The target is a DUF721 domain-containing protein from a Thermotogota bacterium.

Target sequence: MKRFSEVLDSLSFKNSVYEQLRVRMALEHWKDIAGDALARHSKFHDFAHGVLYFCCDDPLWLSEASFLKTQLISRINAVLGKELVKDIKFRRCRSD

Starting minibinder sequence: SAREAVRERIALGRAAVEFLRRTPGITPRELERIERTLRRVEILLERLGRRGDEEVSDEDADRLQRANARFLRTIERAYERAKRRAAQ

Folding the sequences together gives this model.
């Protein structure tokens, strides 16, 4: 016999696809998390193995976003209510 | 509280379904299956959490865990198929 709260906590979201979905759903609010300027100059690319991948379309914003990593990780995980994001990688967007 | 946790868990599952509805490559049949598996999780959560944080039998705990696992596997299969369709 277990308490209901223990059973509920045991319903792990360790399914990697579902974790990806949770992160993607949180990023629908990327403008609120990152602020207007960074959000305009960045685009979500992928989430894999605890790492968020973004691209920036401006070299200056690429540098600025890298300085903000710790704050961005903290804000995203606060929205998720769980530490799913371990790192963020920013790169220059491809011209395709 | 247990009721709040159930409501949050159901809201998360429903939000995932709506996100998948907007996901290219997910078929209506796949979405219907995902919704059906979520419905079973919701029914069990509502029933087992009705009286708050009370004890739950091992049988009912297993039933809820299996329903949750089926929901997640159904999402995984649909999402992986959608990715393969996009890669063609």
């Amino acid at each position: 016999m277990k308490r209901f709260s223990e059973v509920l906590d045991s319903l792990s979201f360790k399914n990697s696809v579902y974790e990806q979905l949770r992160v993607r759903m949180a990023l629908e609010h990327w403008k609120d998390i990152a602020g207007d300027a960074l959000a305009r100059h960045s685009k979500f690319h992928d989430f894999a193995h605890g790492v968020l991948y973004f691209c920036c379309d401006d070299p200056l914003w690429l540098s600025e976003a890298s300085f903000l990593k710790t704050q961005l990780i903290s804000r995203i995980n606060a929205v998720l209510g769980k530490e799913l994001v371990k790192d963020i990688k920013f790169r220059r967007c491809r011209s395709d | 509280s247990a009721r709040e946790a159930v409501r949050e868990r159901i809201a998360l599952g429903r939000a995932a379904v709506e996100f998948l509805r907007r996901t290219p490559g997910i078929t209506p049949r796949e979405l219907e299956r995902i919704e059906r598996t979520l419905r079973r999780v919701e029914i069990l959560l509502e029933r087992l959490g009705r009286r708050g944080d009370e004890e739950v039998s091992d049988e009912d705990a297993d039933r809820l865990q299996r329903a949750n696992a089926r929901f997640l596997r159904t999402i995984e299969r649909a999402y992986e198929r959608a990715k393969r369709r996009a890669a063609q």

All structures and binding effects described here are computed, not measured.

The first candidate swaps the binder's aspartate 58 to serine and leucine 64 to lysine. Its affinity is estimated to be far lower than that of the incumbent, the best design so far, which stays. Asp58 hydrogen-bonds to the backbone of target Met1, and Leu64 packs against target Leu11. The candidate cannot be placed reliably on the target, so its contacts are unknown and neither swap can be singled out.

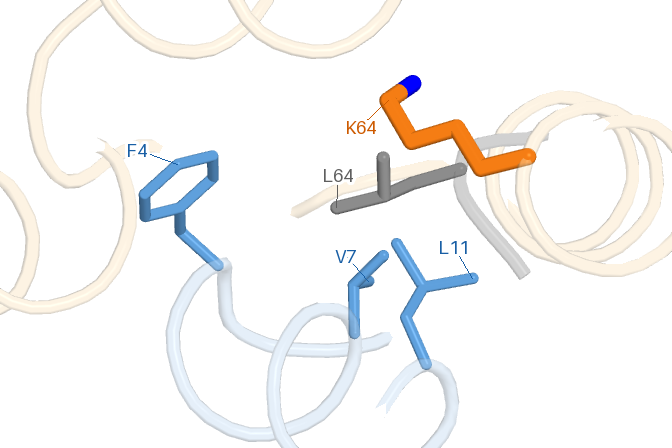
Leucine 64 to lysine near target Phe4, Val7 and Leu11, with the old side chain gray, the new one orange and target residues blue. In every panel, a dashed line is a polar contact in that particular model; the description keeps to bonds found in a majority of the models.

Once leucine 48 to phenylalanine is introduced in helix 2, predicted binding is neither tighter nor weaker. Both side chains rest against target Phe4, and an added contact between binder Glu55 and target Lys2 brings no evident benefit. Leucine stays.

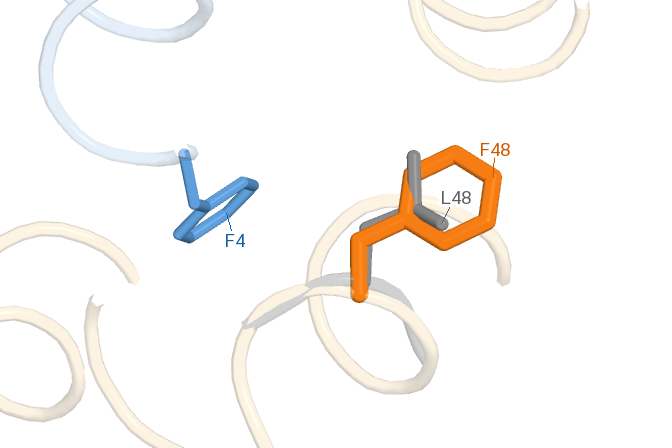
Leucine 48 to phenylalanine beside target Phe4.

The leucine 48 to methionine candidate shows essentially unchanged predicted binding and is set aside. Methionine also covers target Phe4, suggesting that the exact hydrophobic shape matters little. Elsewhere, binder Leu72 gains target Phe13 while binder Leu12 loses target Arg22.

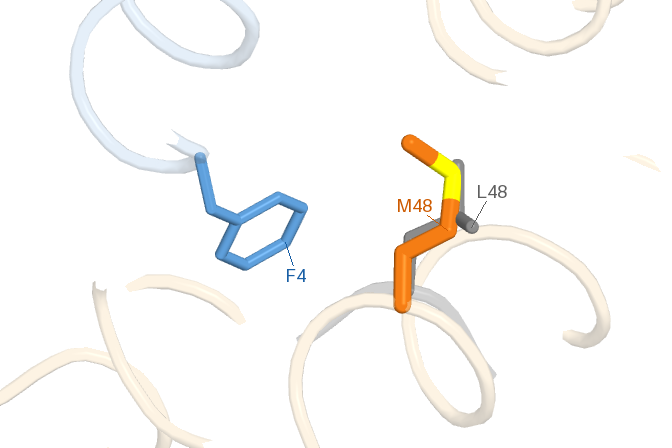
Leucine 48 to methionine beside target Phe4.

For modelled binding, glutamate 54 to alanine is inconsequential, and the incumbent stands. This loop residue makes a backbone-to-backbone hydrogen bond with target Phe4, which alanine supplies equally well.

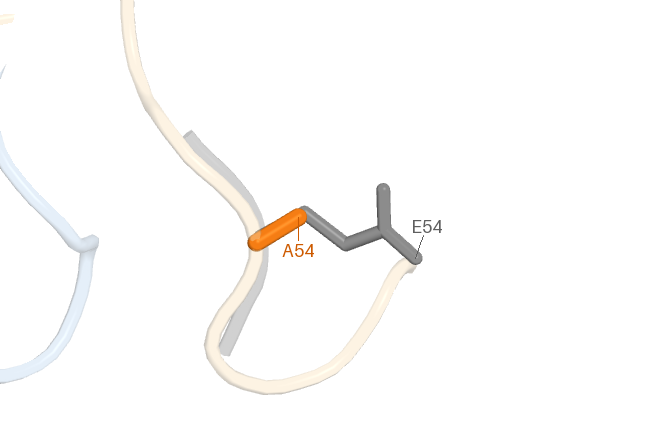
Glutamate 54 to alanine, with no target residue near enough to draw.

Computationally, the candidate carrying leucine 12 to lysine binds comparably to the incumbent and is not kept. In helix 1, Leu12 packs against target Tyr18 and Arg22, whereas lysine gives up that packing and brings a positive charge near the arginine. The contacts do not explain why this costs so little.

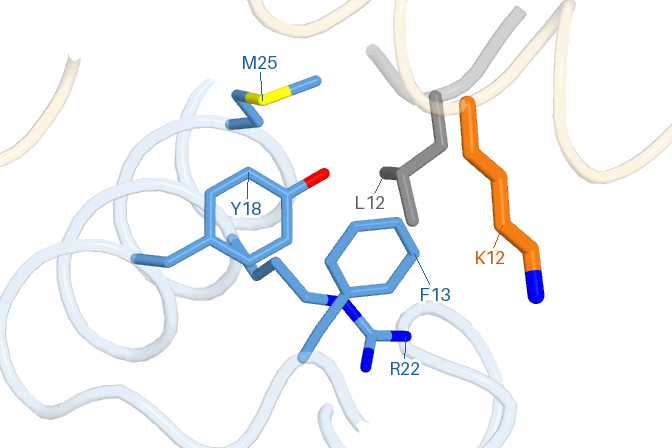
Leucine 12 to lysine among target Phe13, Tyr18, Arg22 and Met25.

With tyrosine 79 to arginine in helix 3, estimated affinity is close to the incumbent's. Tyrosine lies against target Val17 and Leu21 and hydrogen-bonds to target Arg24; arginine instead sets a like charge beside Arg24. A new hydrogen bond from binder Arg9 to the backbone of target Leu8 may partly compensate. Tyrosine stays.

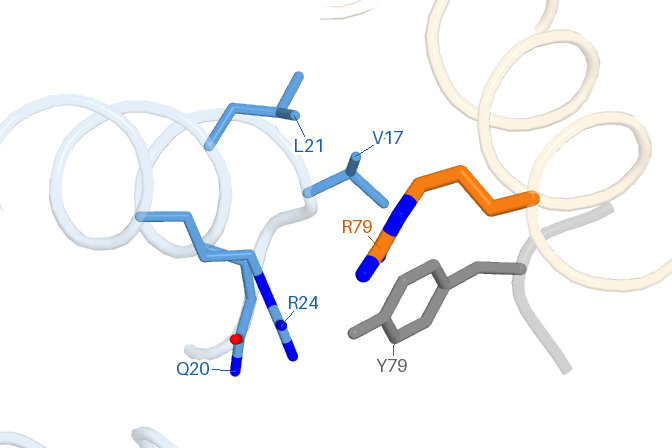
Tyrosine 79 to arginine near target Val17, Gln20, Leu21 and Arg24.

Once phenylalanine 19 to histidine is introduced in helix 1, the design is predicted to bind more tightly, and it becomes the incumbent. Phenylalanine packs against target Leu21, Arg24, Met25 and Glu28. Histidine keeps the last three and adds a hydrogen bond to Glu28, so a compact polar ring probably suits this partly charged patch better. Nearby packing also shifts, with binder Ala16 picking up target Leu21, and binder Leu72 and Ile75 meeting target Val17.

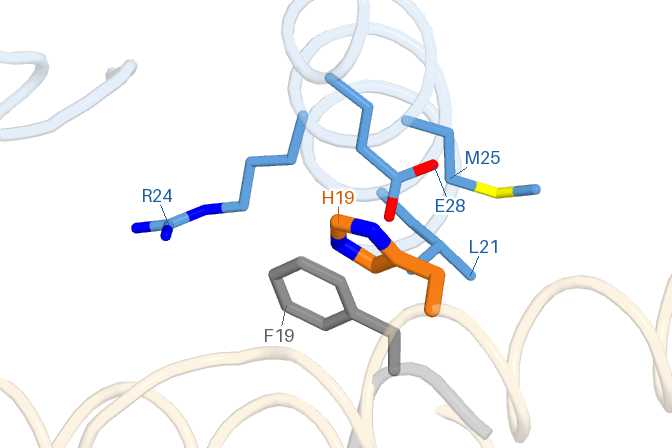
Phenylalanine 19 to histidine among target Leu21, Arg24, Met25 and Glu28.

The candidate combining leucine 20 to tyrosine with leucine 48 to phenylalanine shows greatly reduced predicted binding and is dropped. Phe48 still meets target Phe4, but Tyr20 only grazes target Leu21, which leucine packed against, and binder His19 loses its hold on target Glu28. Since Phe48 alone was neutral in the earlier design, the bulky tyrosine is the likelier cause.

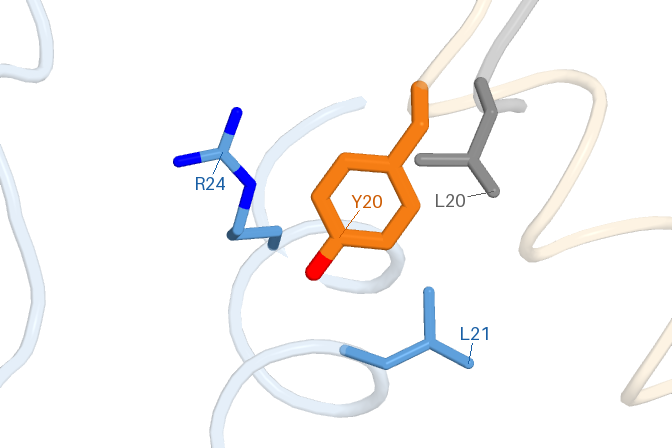
Leucine 20 to tyrosine near target Leu21 and Arg24.

For modelled binding, leucine 48 to phenylalanine together with leucine 64 to asparagine is harmful, so the incumbent remains. The two positions still touch target Phe4 and Leu11, respectively, but binder Asp53 loses hydrogen bonds to target Arg3 and Phe4. A polar amide is plausibly a poor partner for Leu11, although Asn64 is not tested alone.

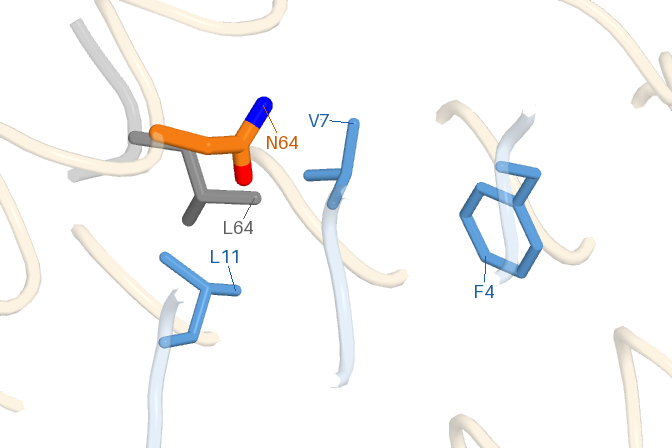
Leucine 64 to asparagine near target Phe4, Val7 and Leu11.

Computationally, the glutamate 54 to methionine candidate binds on a par with the incumbent and is set aside. The backbone bond to target Phe4 persists, as it does with alanine, suggesting that the side chain contributes little.

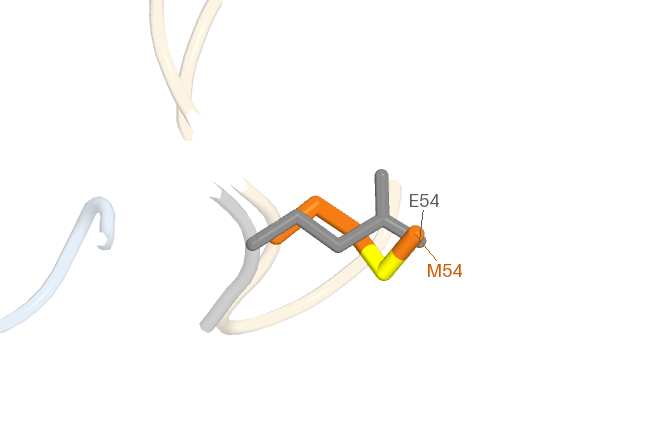
Glutamate 54 to methionine, with no target residue close enough to appear.

For aspartate 53 to glycine, affinity is estimated to be near the incumbent's, and the swap is not kept. This loop aspartate packs against target Arg3 and Ser5 and hydrogen-bonds to both and to the backbone of target Phe4. Glycine merely brushes Phe4. Perhaps the lost bonds offer little advantage over bonding to water.

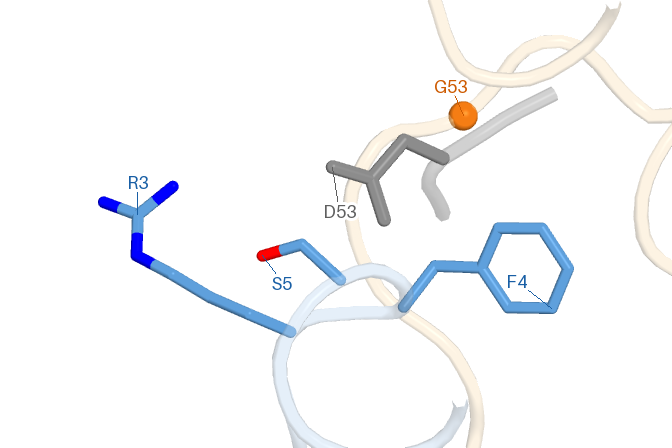
Aspartate 53 to glycine near target Arg3, Phe4 and Ser5.

Once leucine 12 to tryptophan and glutamate 54 to aspartate are introduced, predicted binding tightens, and this candidate becomes the incumbent. Leu12 by now packs only against target Tyr18, while tryptophan spans target Tyr18, Leu21, Arg22 and Met25. Binder Ala16 also gains Met25, and Asp54 keeps the backbone bond to target Phe4. The broad ring plausibly helps by covering nonpolar surface that leucine and lysine miss, though neither swap is isolated.

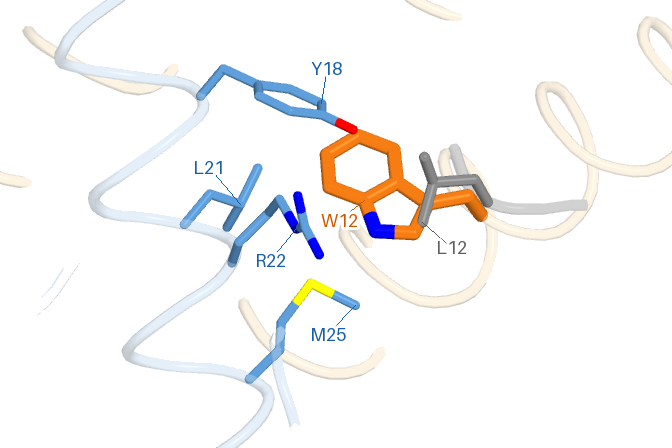
Leucine 12 to tryptophan against target Tyr18, Leu21, Arg22 and Met25.

The alanine 15 to phenylalanine candidate shows reduced predicted binding and is rejected. From this spot in helix 1, both residues scarcely reach target Met25. The ring adds bulk without new packing, but the contacts do not explain the decline.

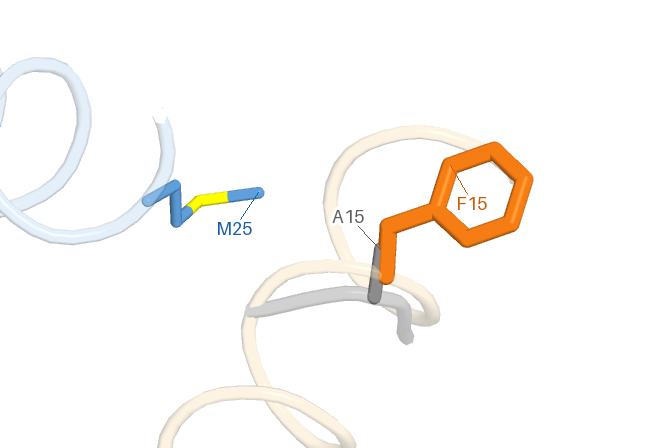
Alanine 15 to phenylalanine near target Met25.

For modelled binding, arginine 9 to leucine with leucine 72 to phenylalanine makes little difference, and the incumbent holds. In helix 1, position 9 trades a hydrogen bond to the backbone of target Leu8 for packing against that residue. In helix 3, Phe72 keeps leucine's contacts with target Asn15, Val17 and Tyr18 and adds Leu21. The effects may be small or may cancel.

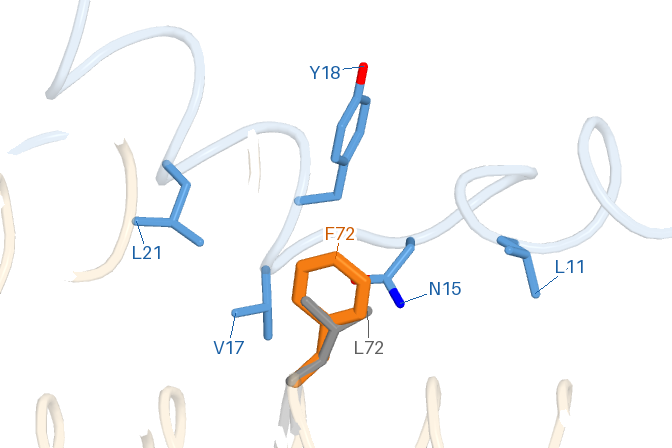
Leucine 72 to phenylalanine among target Leu11, Asn15, Val17, Tyr18 and Leu21.

Computationally, the candidate carrying isoleucine 75 to tyrosine binds far less favorably than the incumbent and is discarded. This helix 3 position switches from target Val17 to Leu21. Meanwhile, binder Leu20 loses target Leu21, Ala16 loses target Met25, and His19 loses its hydrogen bond to target Glu28. The larger ring seems to crowd helix 1 out of its fit.

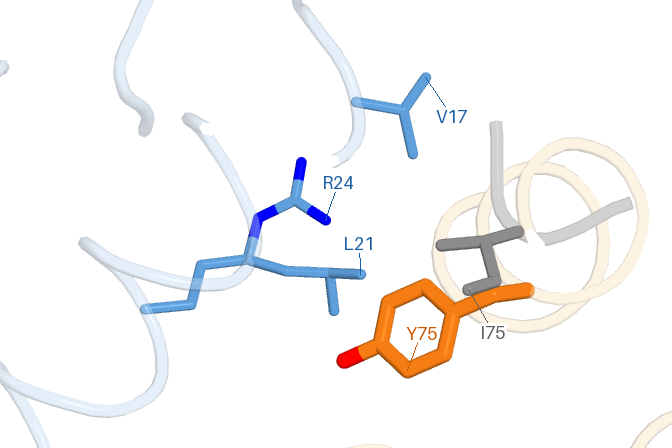
Isoleucine 75 to tyrosine near target Val17, Leu21 and Arg24.

With histidine 19 to arginine and tyrosine 79 to leucine, estimated affinity falls far below the incumbent's, so neither swap is kept. Arg19 retains histidine's packing, forms a salt bridge with target Glu28 and hydrogen-bonds to the backbone of target Arg24. Leu79 keeps tyrosine's contact with Arg24 but loses target Gln20, and binder Ala16 loses target Met25. Either swap could be responsible; a new salt bridge does not guarantee a predicted gain.

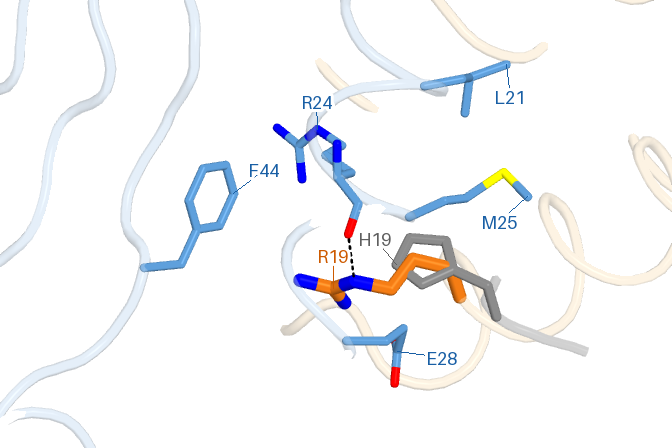
Histidine 19 to arginine near target Leu21, Arg24, Met25, Glu28 and Phe44.

Once arginine 9 to valine and leucine 48 to tryptophan are introduced, predicted binding is about the same, and the incumbent stays. Valine gives up the hydrogen bond to the backbone of target Leu8 and hardly reaches that residue, while tryptophan packs against target Phe4 as leucine does. Both positions appear tolerant.

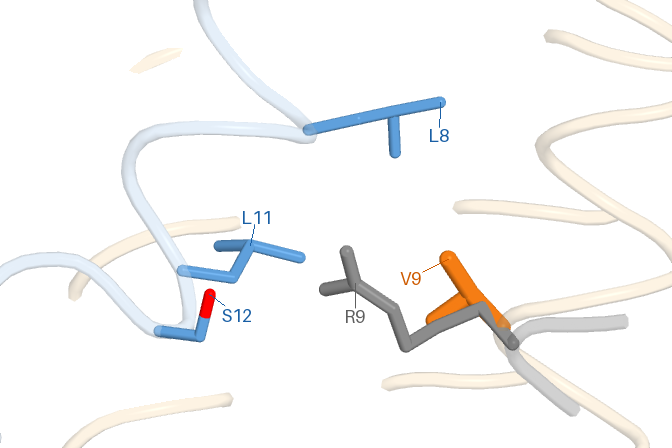
Arginine 9 to valine near target Leu8, Leu11 and Ser12.

The best design overall carries phenylalanine 19 to histidine, leucine 12 to tryptophan and glutamate 54 to aspartate. It is predicted to bind far better than the starting design, with a confidently modelled interface.

Final sequence: SAREAVRERIAWGRAAVEHLRRTPGITPRELERIERTLRRVEILLERLGRRGDDEVSDEDADRLQRANARFLRTIERAYERAKRRAAQ

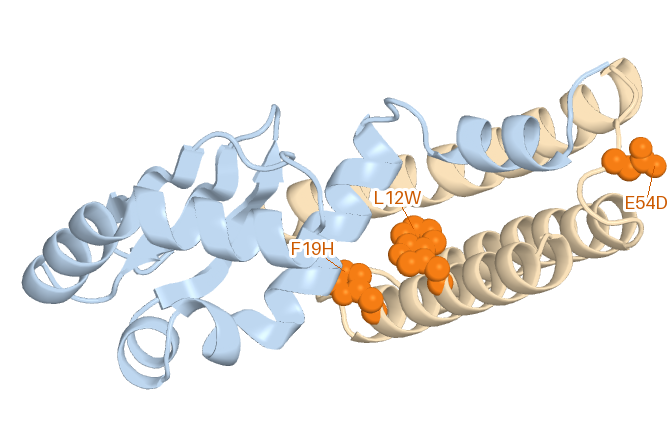
The final complex, with the target pale blue, the binder pale orange and the changed side chains as orange spheres.

The predictions favor a binder that covers the target's helical patch of Val17, Tyr18, Leu21 and Met25 without crowding it. That means a broad aromatic ring at binder position 12, small alanines at 15 and 16, and aliphatic side chains at 20 and 75. At the polar edge, they favor histidine at 19 hydrogen-bonding to target Glu28, which also forms a salt bridge with binder Arg22.

Toward the target's N-terminus, the favored design keeps Leu64 against target Leu11, a hydrophobic residue at 48 against target Phe4, and hydrogen bonds from binder positions 54, 56 and 58 to the target's backbone. The side chains at 9, 53 and 54 appear to leave room for variation. The predictions argue against bulky rings at 15 and 75 and, less certainly because they come with other swaps, against tyrosine at 20, polar residues at 64, and arginine at 19 paired with leucine at 79.